The target is a GTP cyclohydrolase 1 type 2 homolog from Bacteroidota, possibly a single domain of the full protein. The site is a largely hydrophobic surface formed by an N-terminal helix, a strand, and nearby loops and helices. Our binder is a nanobody, and both chains are numbered sequentially rather than by an antibody scheme.

Target sequence: MKIKEIVSALERFAPLPLQDGFDNAGLQIGLTDAEATGALLCLDVTEAVLDEAIALGFNLVVSHHPLIFKGYKSITGKDYVERCMLKAIKNDIVIYSAHTNLDNAEWG

Starting nanobody: EVQLVESGGGLVQAGGSLRLFCAASGFTLSGLNVAWLRQAPGKRREWVALILSDGFKIYADSVKDRFTISRDNAKNTVSLQMNSLKPEDTAIYFCARDDESEEVLWGQGTQVTVSS

This is the structural model for those sequences.
Amino acid sequence: MKIKEIVSALERFAPLPLQDGFDNAGLQIGLTDAEATGALLCLDVTEAVLDEAIALGFNLVVSHHPLIFKGYKSITGKDYVERCMLKAIKNDIVIYSAHTNLDNAEWG
Amino acid sequence: EVQLVESGGGLVQAGGSLRLFCAASGFTLSGLNVAWLRQAPGKRREWVALILSDGFKIYADSVKDRFTISRDNAKNTVSLQMNSLKPEDTAIYFCARDDESEEVLWGQGTQVTVSS
Repeated sequence: MKIKEIVSALERFAPLPLQDGFDNAGLQIGLTDAEATGALLCLDVTEAVLDEAIALGFNLVVSHHPLIFKGYKSITGKDYVERCMLKAIKNDIVIYSAHTNLDNAEWG
Repeated sequence: EVQLVESGGGLVQAGGSLRLFCAASGFTLSGLNVAWLRQAPGKRREWVALILSDGFKIYADSVKDRFTISRDNAKNTVSLQMNSLKPEDTAIYFCARDDESEEVLWGQGTQVTVSS
């Protein structure tokens, strides 16, 4: 199954109406025409999450919060976001954010 | 009529196990994408596990290695085996199926309560 098909399925099961504007949700890193080898769902993308995906041989990470939240003029590993971007790219890991569907949880 | 019915919920102590079932009536689950989601009081629904049409399985990081989603085409069911349960797993659990030509069909939900 292609990564694009998995992402489409996740979006169809999203239980939330779109009431407010999106932050930076959606595809953030990678090419979705690749065959999926596994997917890991997480709250936030971190180097530890990416290391777990690599160890499992998974090529898709779906996060609640977007990894990339601003434009970048260079990607040189200066902070954890750039290091995550480099690690994902070097290991052919697709990063997809479903921020609106998960971050809008109601808290008591 | 066409519906999904969840069963197998209940009260269990932390560290225990439960097996949830999602049974389809009026249609066949074989070849469809099926998901388990859950909703705790005062929180939004979150993905728990998906089993896609080709058998590909996806788990939320918080339940990986504790929960197993399975399809039984002979019984027209999808199940969720939940081991090493924690109080944080307390929620109403819903199954859903995706029919690409129609809206997602949701079950009514089954309560899972994990006491400490």

Every structure and binding outcome here is a computer prediction, not a measurement. Each trial edits the parent, meaning the best design so far, and is compared with it.

Adding V34Q to the binder should make binding no different. This CDR1 residue only grazes the target's F13 as either valine or glutamine, so the added polarity probably has little to act on. The parent stays.

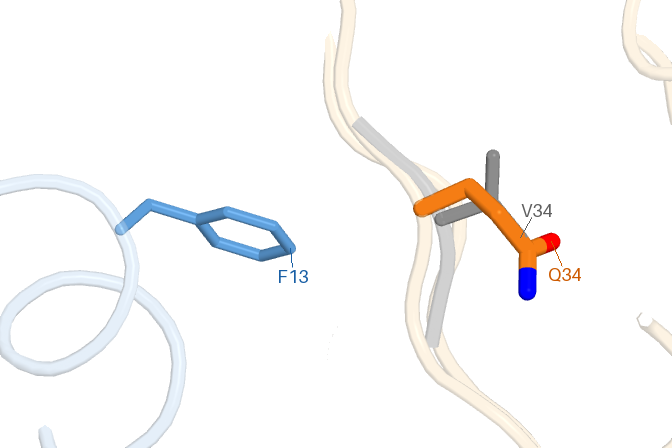
V34Q beside target F13, with the old side chain gray, the new one orange and target residues blue. Throughout, dashed lines are the polar contacts of just the one model drawn; only those that persist from model to model count as bonds in the text.

For the L52M and S53R variant, predicted affinity improves. In CDR2, methionine keeps leucine's contacts with target M1 and I6 and also reaches A9. Where serine just brushed M1, arginine rests against it and forms a salt bridge with target E5. Binder I58 picks up target I6 as well. Either edit could be responsible, and both carry forward into the new parent.

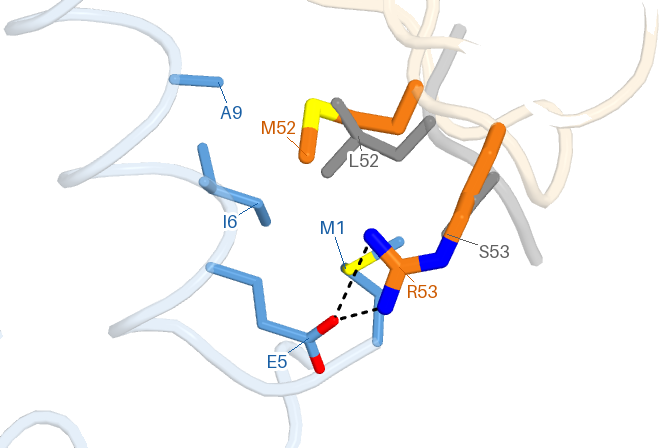
L52M and S53R with target M1, E5, I6 and A9.

There is reason to expect that R97K makes binding neither stronger nor weaker. This CDR3 swap keeps the positive charge and a glancing contact with target F13. Binder I58 loses touch with target I6 at no apparent cost, and the parent stands.

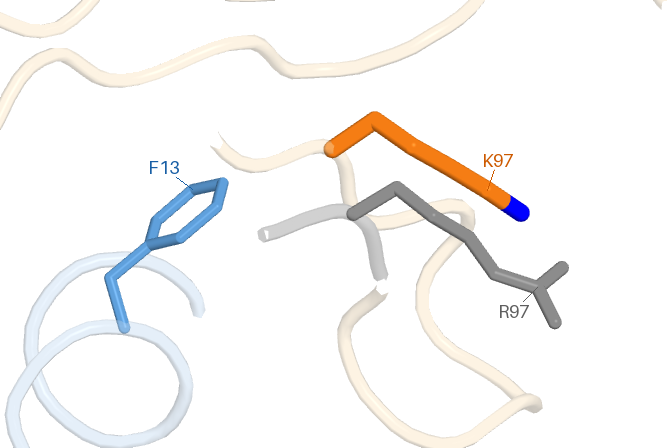
R97K with target F13.

Adding A35N should make binding weaker. The parent's small CDR1 alanine sits against target F13, while the variant has no reliable pose. A larger, polar amide may fit poorly against that ring, and the edit is dropped.

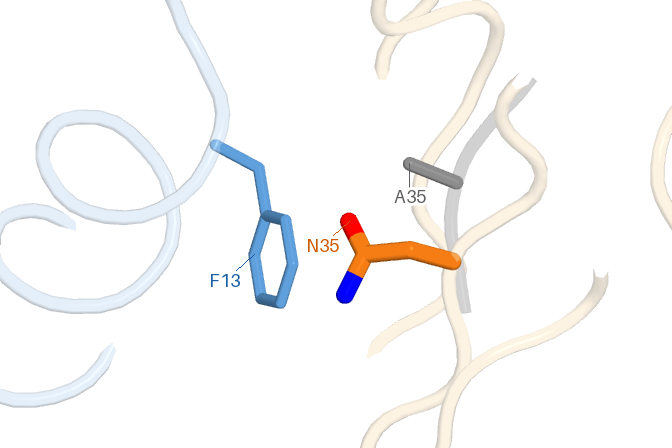
A35N with target F13.

For the M52S variant, predicted affinity declines. Methionine covers target M1, I6 and A9, and serine is probably too short and polar to do that job. The model cannot place this variant with confidence, and methionine stays.

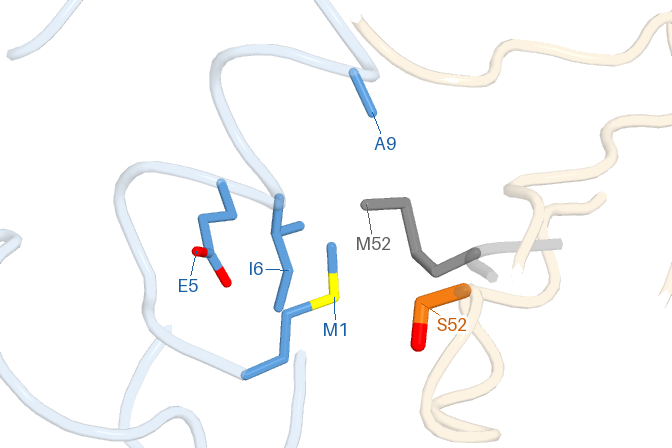
M52S with target M1, E5, I6 and A9.

There is reason to expect that L50K with D98A makes binding much weaker. In the parent, CDR2's L50 lies against target L10 and F13, while CDR3's D98 contacts F13 and forms a salt bridge with R12. The edits put a charge at a greasy spot and remove one from an ion pair, so either could hurt. No dependable pose emerges, and neither is kept.

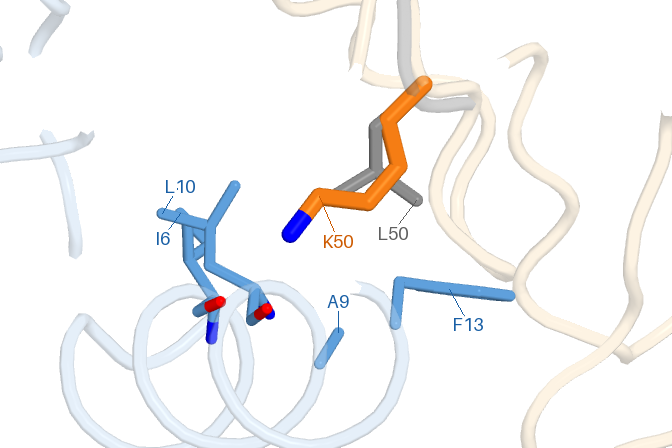
L50K overlaid on the parent's pose, with target I6, A9, L10 and F13.

Adding L50R alone should make binding far weaker. Again the pose is uncertain, but here one edit accounts for the loss. Replacing the leucine that meets target L10 and F13 likely forces a bulky, charged group into a hydrophobic patch. Leucine stays.

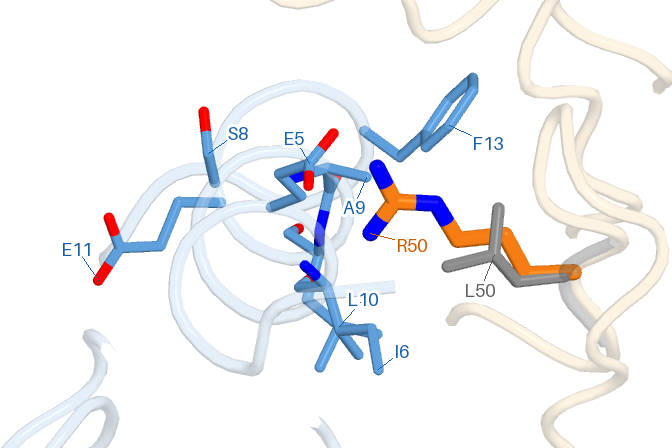
L50R overlaid on the parent's pose, with the target stretch around L10 and F13.

For the R53S and E102D variant, predicted affinity holds steady. Serine gives up the salt bridge to target E5 and only skims M1. In CDR3, E102 has no consistent contact, while aspartate lightly touches target R12. The bridge looks dispensable, which hints that methionine drove the earlier gain, though E102D could be masking a loss. The parent is unchanged.

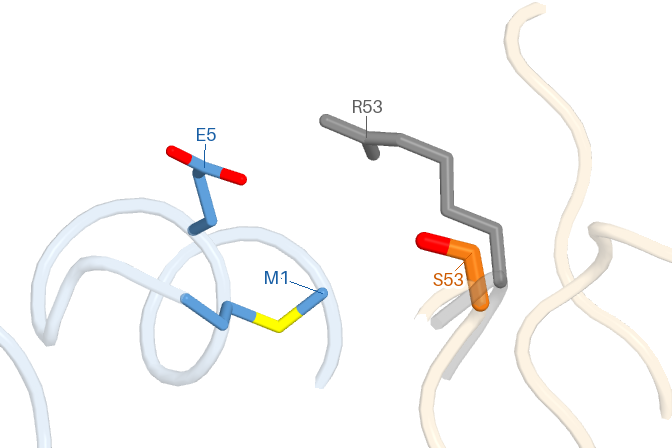
R53S with target M1 and E5.

There is reason to expect that N33L with D98N makes binding much weaker. The parent's N33, in CDR1, leans on target F13, and D98 pairs with target R12, a salt bridge that neutral asparagine cannot make. The variant lacks a trustworthy pose, and this trial alone cannot divide the blame. Both edits are dropped.

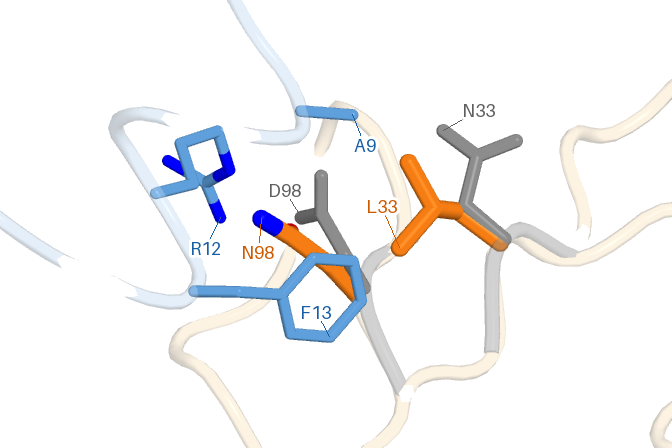
D98N and N33L overlaid on the parent's pose, with target A9, R12 and F13.

Adding V34P should make binding weaker. Valine's faint contact with target F13 disappears, binder N33 loses F13 too, and binder F56 loses target A36. Since glutamine is tolerated here, proline's constrained backbone is the likely problem. Valine stays.

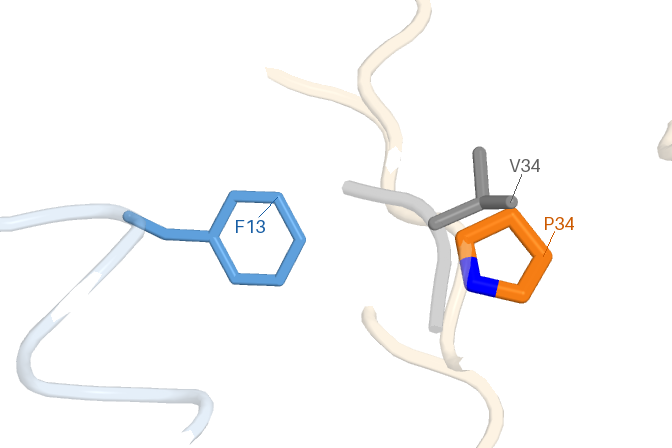
V34P with target F13.

For the Y59W and V104G variant, predicted affinity declines. CDR2's Y59 only grazes target L41 in the parent, whereas CDR3's V104 nestles against target R12 and F13. Glycine removes that side chain and tryptophan adds bulk, but the pose is unresolved and neither edit is isolated. Neither carries forward.

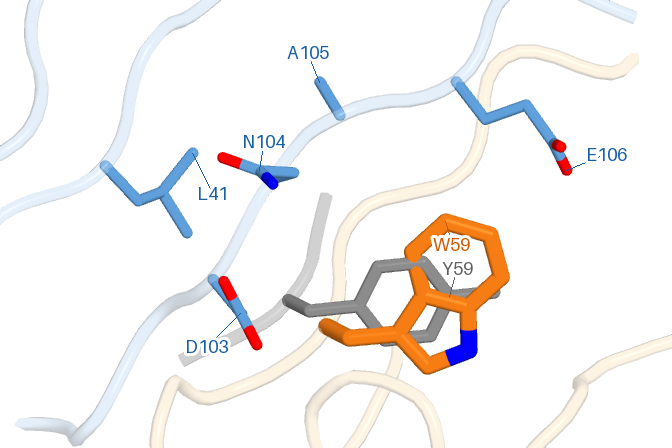
Y59W with target L41, D103, N104, A105 and E106.

There is reason to expect that M52S with A96E makes binding far weaker. Besides giving up the methionine that covers target M1, I6 and A9, this pair puts a charge where CDR3's A96 meets target F13. No convincing pose results. The drop exceeds that of M52S alone, suggesting that glutamate suits the ring poorly, and the parent stands.

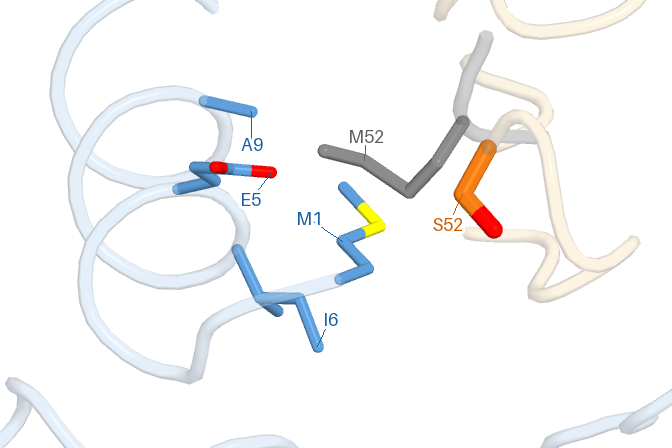
M52S with target M1, E5, I6 and A9.

Adding I58F and E103N should make binding weaker. CDR2's I58 fits against target I6 and L41, while CDR3's E103 has no regular partner. Phenylalanine may crowd the isoleucine's spot, but with two edits and an uncertain pose, that is a guess. Both are dropped.

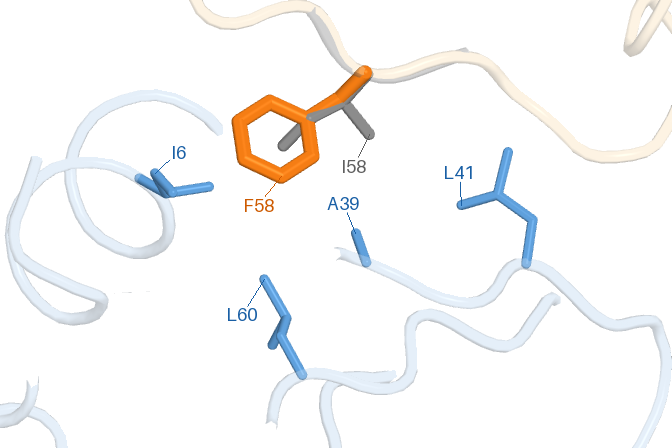
I58F overlaid on the parent's pose, with target I6, A39, L41 and L60.

For the N33L variant, predicted affinity declines. Asparagine contacts target F13, and the leucine variant cannot be placed reliably, so extra hydrophobicity beside the ring is not automatically helpful. The loss is smaller than when D98N came along, which suggests that D98's charge matters too. Asparagine stays.

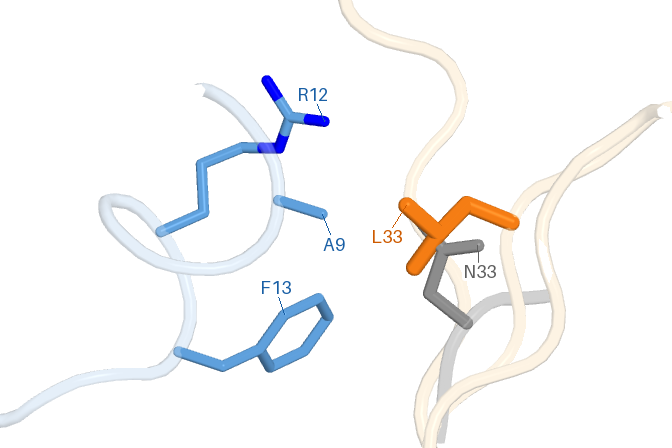
N33L with target A9, R12 and F13.

There is reason to expect that K57L makes binding stronger. Neither lysine nor leucine makes a lasting target contact at this CDR2 position, and binder M52 and I58 actually lose target A9 and I6, respectively. The contacts do not explain the gain. K57L joins the parent.

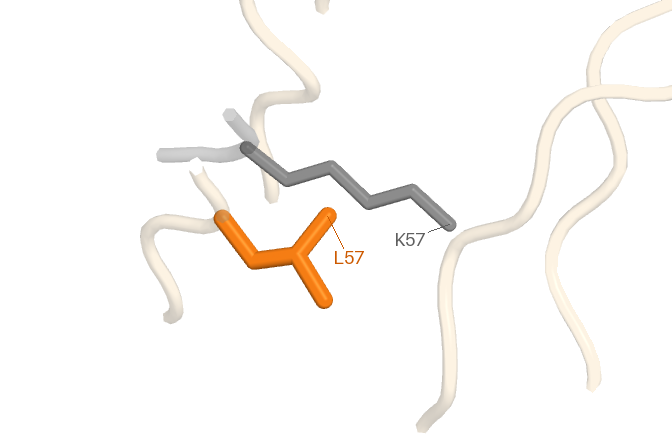
K57L, with no target residue close enough to draw.

Adding L50P and Y59W should make binding weaker. The pose shifts, and proline keeps target L10 but trades F13 for L41. Where tyrosine grazed L41, W59 makes backbone hydrogen bonds with target A39 and L41 and touches target F58. Those gains may not offset leaving F13 or constraining the backbone, though the edits cannot be separated. Neither is kept.

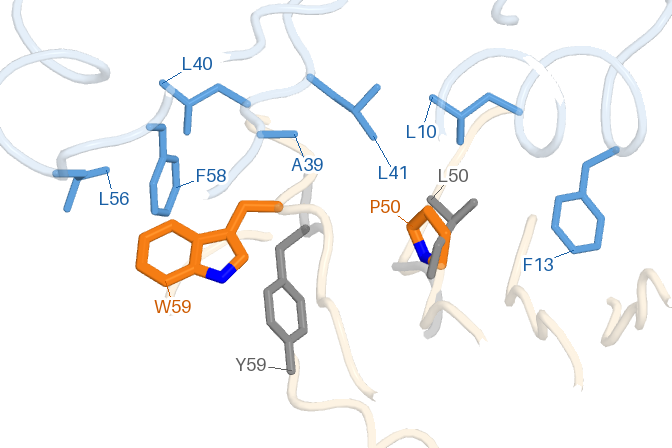
Y59W and L50P with target L10, F13, A39, L40, L41, L56 and F58.

For the F56V variant, predicted affinity improves greatly. In CDR2, valine keeps phenylalanine's contacts with target I6 and A36 but gives up T37 and G38. Binder L57 gains a backbone hydrogen bond to target A39, and framework residues L37 and R44 now meet target L102 and D103, respectively. The smaller side chain plausibly lets the nanobody settle closer to the strand. F56V is kept.

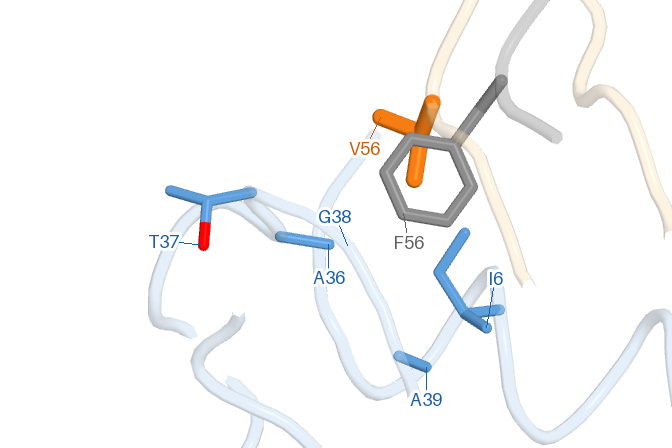
F56V with target I6, A36, T37, G38 and A39.

That makes the best design the starting nanobody plus L52M, S53R, K57L and F56V. It is predicted to bind far better than the start, with a confidently modelled interface.

Final nanobody: EVQLVESGGGLVQAGGSLRLFCAASGFTLSGLNVAWLRQAPGKRREWVALIMRDGVLIYADSVKDRFTISRDNAKNTVSLQMNSLKPEDTAIYFCARDDESEEVLWGQGTQVTVSS

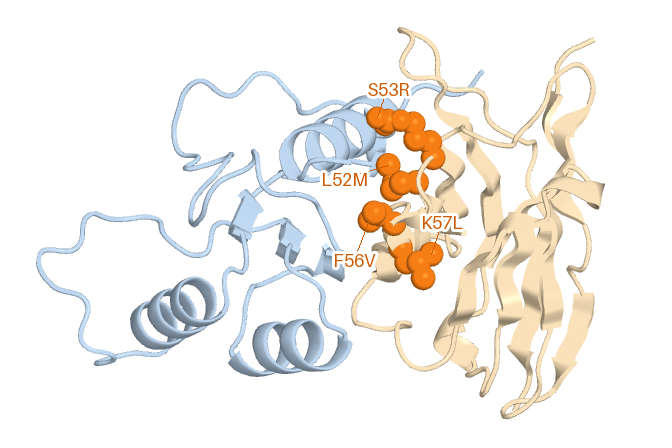
The final complex, with the target pale blue, the binder pale orange and the changed side chains as orange spheres.

So what does this target want? The predictions favor a close, mostly uncharged fit around its F13: small alanines at binder positions 35 and 96, asparagine at 33, leucine at 50 and probably valine at 104. At the edge of that patch, they favor an acidic residue at binder position 98 to pair with target R12. Target M1 and I6 suit a long hydrophobic side chain at binder position 52, while the salt bridge from binder R53 to target E5 appears optional.

Along the target's strand, the predictions favor valine over phenylalanine at binder position 56 and, for unclear reasons, leucine over lysine at 57. Binder I58 supplies hydrophobic contact, and the backbones of binder L57, Y59 and D61 hydrogen-bond to target A39 and L41. The framework contributes too, though no trial edits it: W47 spans target L10, F13, L41 and L102, while R44 and K64 form salt bridges with target D103 and E52, respectively.

The binder changes to avoid, on these predictions, are charge at 50 or 96, a larger polar residue at 35, leucine at 33, serine at 52 and proline at 34.